# Tuning a minibinder for dipeptidase E

The target is dipeptidase E from Bacteroidota, possibly one domain of it, and the binder has 67 residues. The structures and effects on binding described here are computed estimates, not measurements.

Target sequence: MMVKLFLCSYFAAVSSFTPQFVGGDLKGKKLAFIPTASLFEEYTDYVDEAKEAFENLGLNIEVLDVSSAPKDLIERTLQSCDLIYVSGGNTFYLLQELEKSGAKTIILEQVKGGKPYIGESAGSIIMAPNISYAKDMDVAEKAAPQLKSFEGL

Starting design: DPITYEELMEFIEANLHFKELEEVGGKRKYAFFFEVDEDGNVVAFRYGDRPVSIEELRRLIDEYRRR

The two are predicted to dock like this:
Amino acid sequence: MMVKLFLCSYFAAVSSFTPQFVGGDLKGKKLAFIPTASLFEEYTDYVDEAKEAFENLGLNIEVLDVSSAPKDLIERTLQSCDLIYVSGGNTFYLLQELEKSGAKTIILEQVKGGKPYIGESAGSIIMAPNISYAKDMDVAEKAAPQLKSFEGL
Amino acid sequence: DPITYEELMEFIEANLHFKELEEVGGKRKYAFFFEVDEDGNVVAFRYGDRPVSIEELRRLIDEYRRR
């Protein structure tokens, strides 16, 4: 199956590309909306803007915080939704929680199966082969002390 | 001449200068679209609404590596 990725820095500014990316009518489709990277960030307006943009495109939002949701809900939501969005925020916290919850494996399987993936900022960066360069910002060591590897998805 | 997703991402990341990001108030507005096959090779790539052929990507990457 073809992997389809839409990676951006600020989704609200580029949300109009979503129909072309998905290749069809978005109305009524289900979006797994993963805001986990943003949970402890001071400034999160861009996450609310992304959610509004998806709603304006006609998508039904299913919010999924992988740091707190039960594992069976994570699996059901990721398997049943038509597309996956992962928000910006702290990249290393996001990767830590994706690994702890088992969502990392499920997202990878879904995306390899052809499910469209939309990543904003941190959600884009985790699709890179190696995220160690973000360590220079000293954010990873504070936010995700359990993270043992800087390998992306 | 295939280009792997890893190779293309490394090229893109190397060409996003942190100084430019800081000058725009901490965020650059980008949109990249990838289609990648089961072997990890890029089949299609767009920057915004601009498709970039695999041949052009190969040329740009090779040019960058000679620096």

The binder's first strand pairs with a target strand, Phe32, Phe34 and Val36 making backbone hydrogen bonds with target Leu7, Leu5 and Val3. Phe33 rests against target Phe6, Phe17 and Phe21. On the binder's first helix, Tyr5, Glu6 and Met9 cover target Leu5 and Met127 to Pro129.

Each trial makes several swaps in the running best, initially this design. Residues belong to the binder unless marked as the target's.

## Trial 1: Tyr5→Glu/Glu6→Lys/Arg28→Lys

True or false: these swaps change binding very little.

Prediction: False; binding deteriorates sharply, and the starting design stays.

Tyr5 lies against target Leu5 and Met127 and hydrogen-bonds to the latter's backbone. Glu5 loses that bond and only grazes both residues, and the binder shifts. Lys6 and Lys28 keep their predecessors' contacts, so the likeliest cause is a charge replacing a ring on a nonpolar patch.

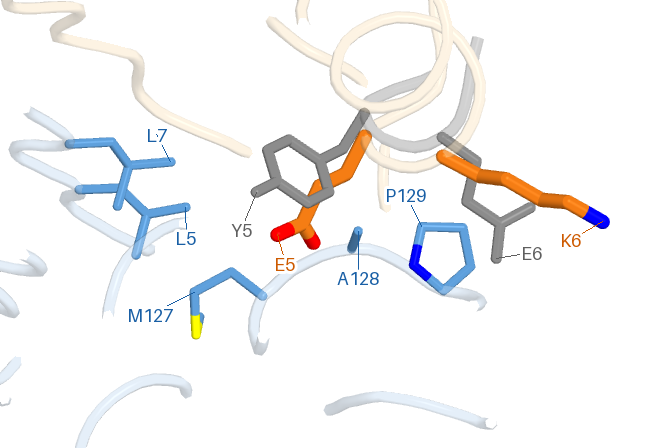
Tyr5→Glu/Glu6→Lys near target Leu5, Met127 and Pro129, with old side chains gray, new ones orange and target residues blue. Only one of the repeated predictions is pictured each time, with dashes for its possible hydrogen bonds; some don't hold up in repeat predictions, and the text doesn't count them.

## Trial 2: Glu13→Leu/Phe33→Thr/Tyr64→Trp/Arg67→Gln

What's the likely effect of this combination?

Prediction: A gain in binding. All four swaps enter the running best.

Glu13 hardly reaches the target, whereas Leu13 meets target Ile125, a natural hydrophobic partner. Thr33 keeps target Phe6 and Phe21 but gives up Phe17. Positions 64 and 67 make no lasting contact. As the binder resettles, Met9 gains target Leu7 and Met127, while Arg28 loses a hydrogen bond to target Ser9. Better helix packing may explain the gain, though no swap is isolated.

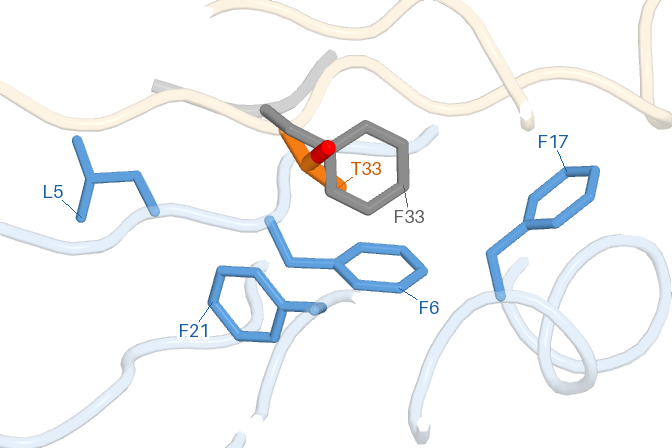
Phe33→Thr beside target Phe6, Phe17 and Phe21.

## Trial 3: Tyr30→Val/Ala44→Ser/Gly48→Ser

Does this variant retain less affinity than the running best?

Prediction: No, it holds more, and all three swaps carry forward.

Gly48 only brushes target Phe17 and Gln20. Ser48 rests on that ring and hydrogen-bonds through its backbone to target Gln20, perhaps because serine steadies a loop that glycine leaves flexible. Position 30 remains marginal and position 44 has no regular partner, making Ser48 the most visible candidate for the gain.

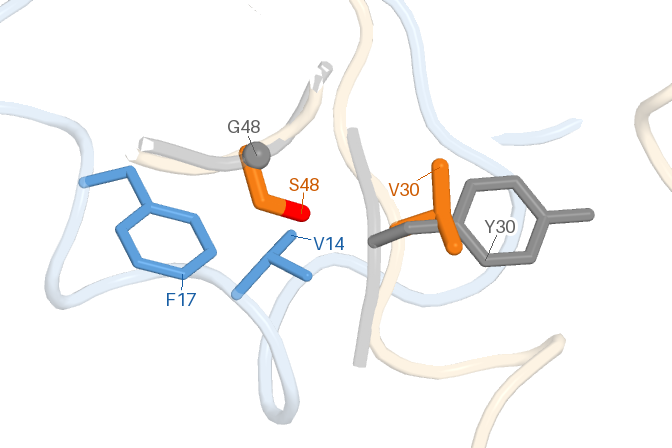
Tyr30→Val/Gly48→Ser with target Val14 and Phe17.

## Trial 4: Phe34→Leu/Glu38→Asp/Ser48→Pro

Rate these swaps: helps, hurts, or neutral?

Prediction: Hurts. They are dropped.

Leu34 preserves the strand pairing but no longer reaches target Leu7. Pro48 stays on target Phe17 and loses the hydrogen bond to target Gln20; proline restricts a loop and has no backbone NH to donate. Asp38 holds target Met1 as Glu38 does. The binder moves, with the changes at 48 and 34 the plausible causes.

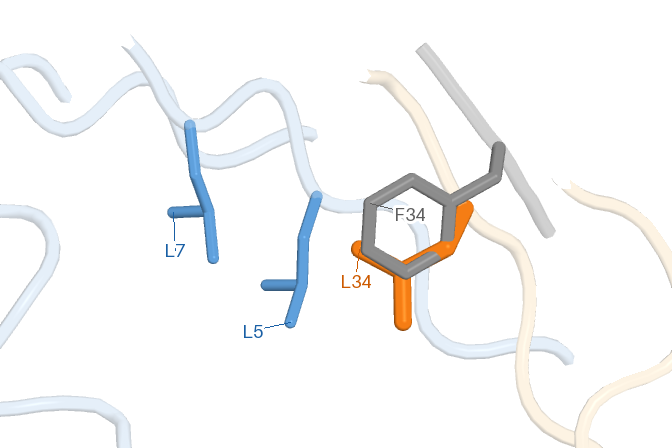
Phe34→Leu against target Leu5 and Leu7.

## Trial 5: Glu6→Lys/Phe32→Tyr/Glu35→Lys/Val36→Ala

True or false: compared with the running best, this variant binds much the same.

Prediction: True, so the running best is unchanged.

Tyr32 and Ala36 keep their backbone bonds, which need no particular side chain. Despite reversed charges, Lys6 still touches target Pro129, and Lys35 target Met2 and Lys4. Phe34 slips off target Leu7, suggesting that this loss alone does not explain trial 4.

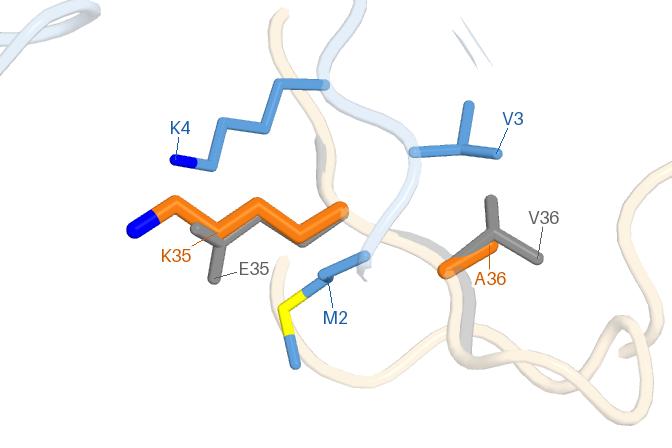
Glu35→Lys/Val36→Ala along target Met2, Val3 and Lys4.

## Trial 6: Arg28→Gln/Phe32→Leu/Arg46→Lys

What are these swaps likely to do?

Prediction: Nothing substantial to binding, and none is kept.

Leu32 maintains the backbone bond with target Leu7. Position 28 skims the target either way, and Lys46 loosens Arg46's contact with target Gln20. Neither arginine seems essential.

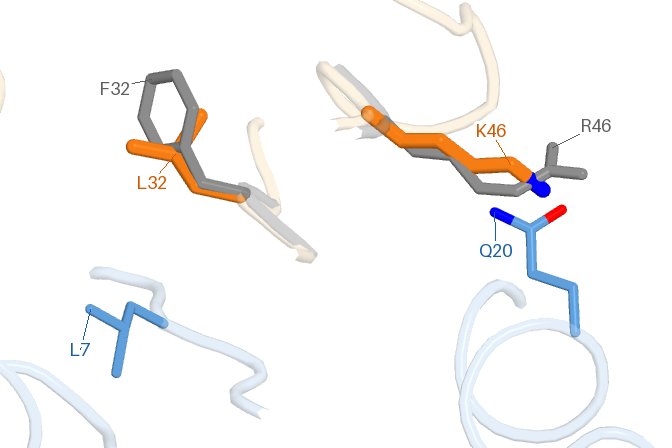
Phe32→Leu/Arg46→Lys with target Leu7 and Gln20.

## Trial 7: Ile12→Phe/Lys29→Arg/Asp49→Tyr

Is this variant's affinity lower than that of the running best?

Prediction: Yes, far lower. It is set aside.

Phe12 adds target Ser124 to Ile12's contact with target Leu7. Tyr49 keeps target Phe17, reaches target Gln20 and hydrogen-bonds to the backbone of target Ser16. Arg29 stays peripheral. However, Ser48 loses its bond to target Gln20, and Leu16 leaves target Cys8. The new rings may displace their neighbors, but the contacts do not explain so large a drop.

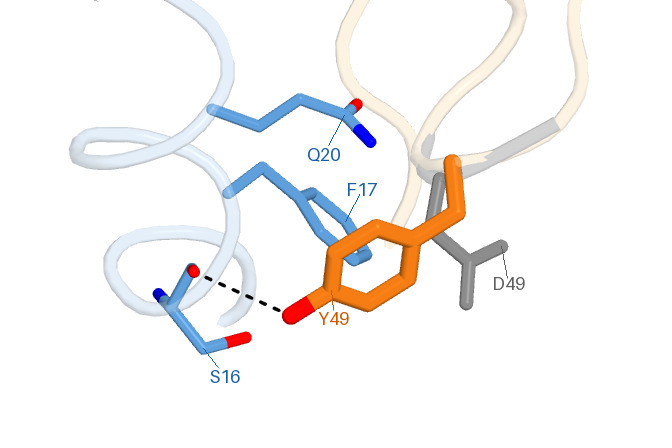
Asp49→Tyr near target Ser16, Phe17 and Gln20.

## Trial 8: Lys29→Arg/Phe32→Ile/Glu38→Asp

Does this set help, hurt, or leave binding alone?

Prediction: It is neutral, and the running best stands.

Ile32 still pairs with target Leu7, Asp38 still bonds to the backbone of target Met1, and Arg29 remains at the fringe. Leu16 again leaves target Cys8, here without evident cost. This points suspicion in trial 7 toward Phe12 or Tyr49.

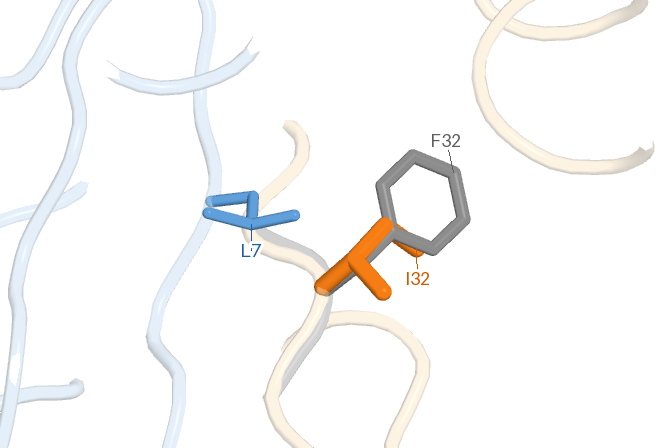
Phe32→Ile beside target Leu7.

## Trial 9: Ala31→Leu/Phe34→Pro/Val36→Arg

True or false: these swaps make little difference to binding.

Prediction: False; binding falls steeply, and they are discarded.

The variant cannot be placed reliably on the target, so its contacts are unknown. In the running best, Ala31 fits against target Phe6 and Val14, while Phe34 and Val36 pair with the target strand. Proline lacks the NH used in such pairing, making Pro34 a strong suspect, though the bulkier Leu31 and charged Arg36 may contribute.

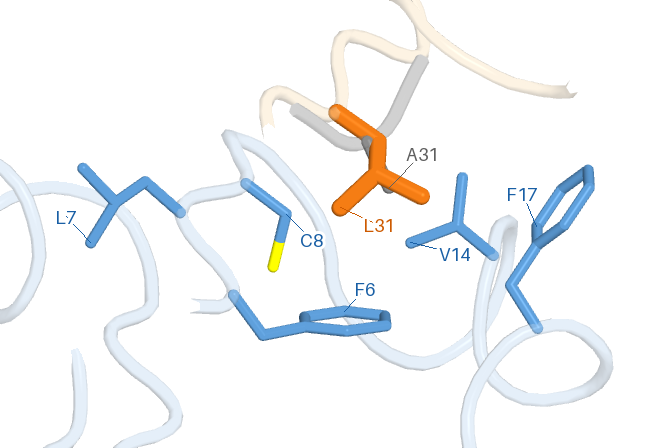
The site of Ala31→Leu, among target Phe6, Cys8, Val14 and Phe17.

## Trial 10: Leu13→Tyr/Glu35→Trp/Asp49→Met

How is binding likely to respond?

Prediction: With a large loss. The running best remains.

Tyr13 keeps Leu13's partners, target Ile125, Ala128 and Tyr133, and adds hydrogen bonds to the backbone of target Ser124 and Ile125. Trp35 keeps the same neighbors, and Met49 adds target Gln20. Meanwhile, Phe18 loses target Ser121 and Ile125. Crowding by Tyr13 is possible, but the contacts give no clear cause.

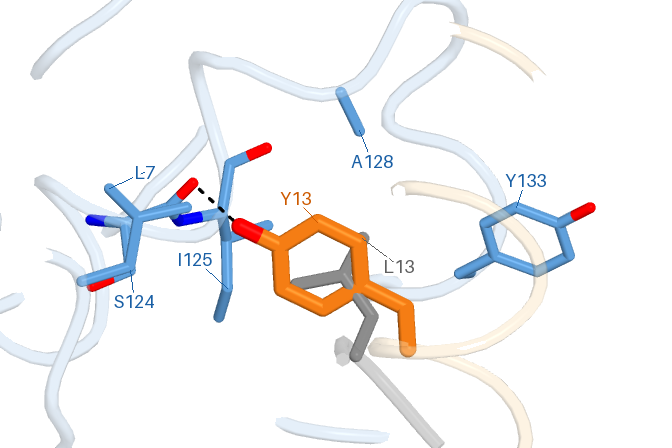
Leu13→Tyr among target Ser124, Ile125, Ala128 and Tyr133.

## Trial 11: Tyr5→Met/Leu16→Trp/Lys29→Val/Val36→Phe

Does this variant give up affinity relative to the running best?

Prediction: Yes, a great deal, so it goes no further.

Met5 touches target Leu5 and Met127 but has no hydroxyl to replace Tyr5's hydrogen bond. Trp16 finds no stable partner, while Val29 gains target Ala13, and Phe36 presses on target Val3 and Leu5. The binder shifts, separating Leu13 from target Ile125 and breaking Ser48's bond. Losing the tyrosine and adding bulk could both matter.

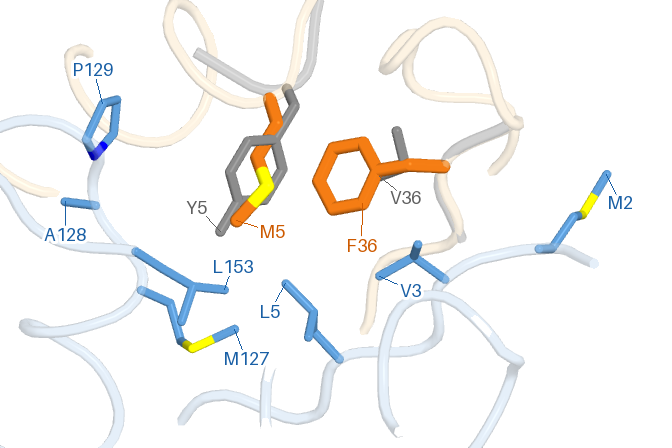
Tyr5→Met/Val36→Phe around target Val3, Leu5, Met127 and Leu153.

## Trial 12: Arg28→Phe/Lys29→Arg/Val36→Asn/Val43→Thr

Rate this combination: helpful, harmful, or neutral?

Prediction: Harmful to binding. It is not adopted.

Phe28 stays marginal, Arg29 meets target Ala13, and Asn36 keeps its pairing with target Val3. Thr43 loses Val43's contact with target Met2. Glu35 also leaves that methionine, though it gains a salt bridge with target Lys4. Replacing two valines with polar residues may leave this nonpolar end of the target strand poorly covered.

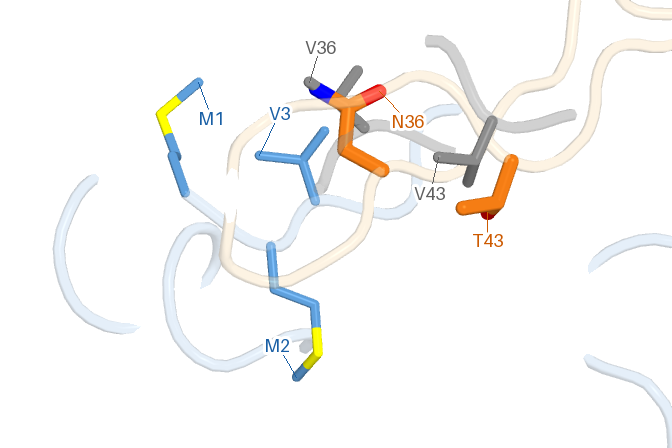
Val36→Asn/Val43→Thr near target Met1, Met2 and Val3.

## Trial 13: Tyr5→Leu/Glu6→Leu/Leu13→Trp/Ala31→Leu

True or false: binding stays close to that of the running best.

Prediction: False; it weakens greatly, and the swaps are dropped.

Leu5 scarcely reaches the target and cannot make Tyr5's bond, while Leu6 stays on target Pro129. Trp13 trades target Ile125 for Ala134. Leu31 adds target Cys8 and Phe17, and the binder is displaced. The larger side chains may wedge the surfaces apart, compounding the loss of the tyrosine.

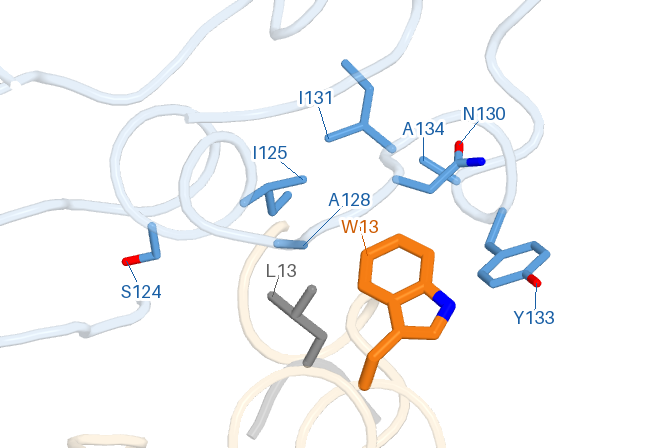
Leu13→Trp near target Ile125, Ala128, Tyr133 and Ala134.

## Trial 14: Glu6→Ile/Leu13→Met/Phe32→Tyr/Glu35→Arg

What effect should these swaps have?

Prediction: Likely no real change in binding. The running best holds.

Met13 keeps all of Leu13's partners and adds target Ser124, suggesting that a flexible nonpolar chain fits here. Ile6 and Tyr32 preserve the old contacts. Arg35 brings a positive charge close to target Lys4 with no apparent net penalty.

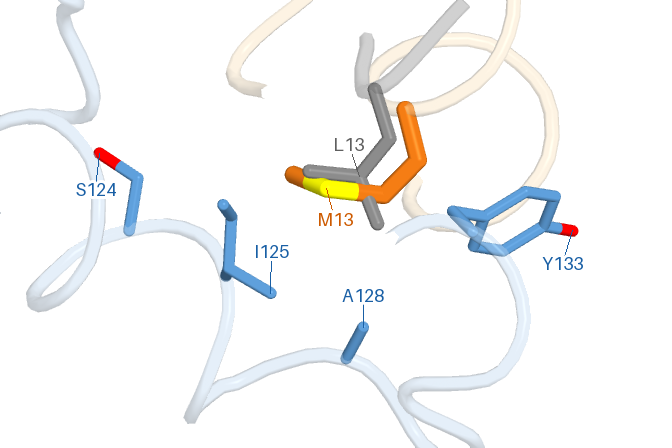
Leu13→Met with target Ser124, Ile125, Ala128 and Tyr133.

## Trial 15: Lys19→Pro/Ala31→Leu/Glu38→Gln/Asp49→Pro

Does this variant bind more weakly than the running best?

Prediction: Yes, much more weakly, and it is left behind.

Pro19 loses target Met137, and Gln38 loses the hydrogen bond to target Met1. Pro49 stays on target Phe17, but Ser48 comes off it. Leu31 again reaches extra residues in a shifted binder, consistent with a tight site, although two loop prolines could also distort the fit.

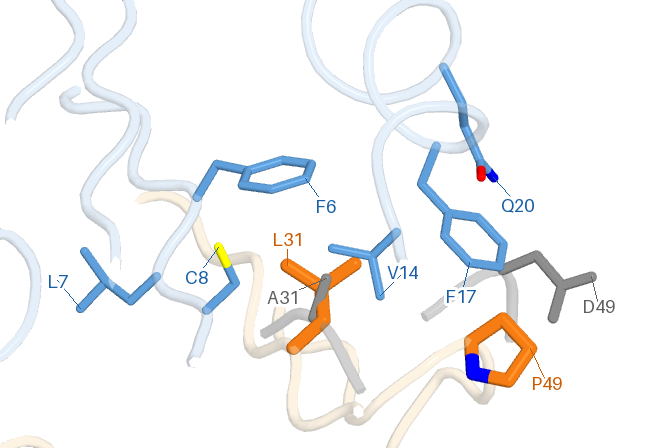
Ala31→Leu/Asp49→Pro around target Phe6, Val14, Phe17 and Gln20.

## Trial 16: His17→Arg/Phe18→Glu/Lys19→Ala/Glu55→Ala

Do these swaps help, hurt, or come out neutral?

Prediction: Neutral, leaving the running best in place.

Glu18 gives up Phe18's contacts with target Ser9, Ser121, Ser124 and Ile125. Arg17 takes over target Met137 from Lys19, and position 55 stays out of contact. With the binder repositioned, Leu16 and Glu20 meet target Ser9. These new contacts may compensate, or this loop may contribute little.

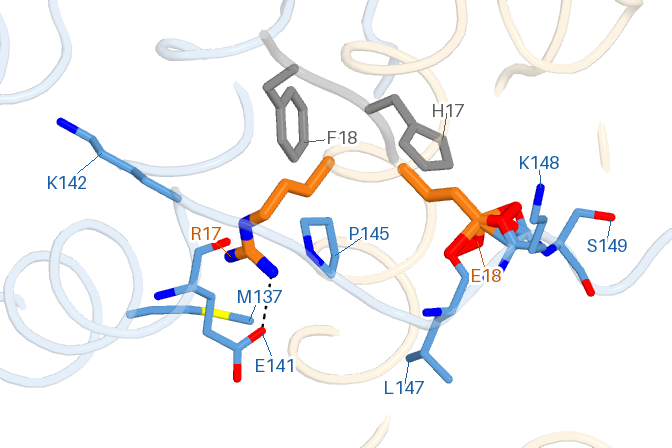
Phe18→Glu/His17→Arg, with the old binder laid onto the new pose, shown with target Met137, Glu141 and Lys142.

## The overall best design

The best design comes from trial 3 and carries Glu13→Leu/Tyr30→Val/Phe33→Thr/Ala44→Ser/Gly48→Ser/Tyr64→Trp/Arg67→Gln. It is predicted to bind better than the start, with a confidently modelled interface.

Final design: DPITYEELMEFILANLHFKELEEVGGKRKVAFTFEVDEDGNVVSFRYSDRPVSIEELRRLIDEWRRQ

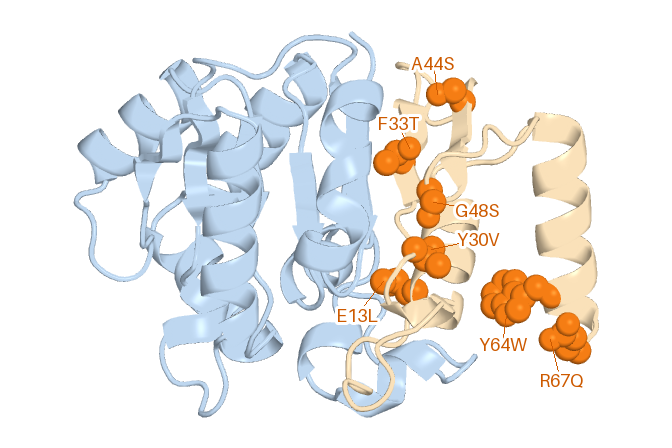
The whole final complex, with the target pale blue, the binder pale orange and side chains that differ from the start as orange spheres.

## What this target wants from a binder

The predictions favor an unbroken strand, with positions 32, 34 and 36 pairing with target Leu7, Leu5 and Val3. Position 32 accepts varied hydrophobic or aromatic side chains. The favored choices nearby are phenylalanine at 34, valine or alanine at 36, alanine at 31 and valine at 43, over target Met2.

On the helix, they favor Tyr5, bonded to the backbone of target Met127, with Met9 and Ile12 covering target Leu7. Position 13 suits leucine or methionine against target Ile125, Ala128 and Tyr133. Beside target Phe17 and Gln20, Ser48 and Asp49 are preferred. Positions 6 and 35 tolerate either charge.

Because swaps come in groups, the cautions are inferences. The predictions argue against replacing Tyr5 or Asp49, putting rings at 12 or 13, enlarging Ala31, and placing proline in the paired strand or contact loops. Bulkier residues often touch more of this target in designs predicted to bind less well.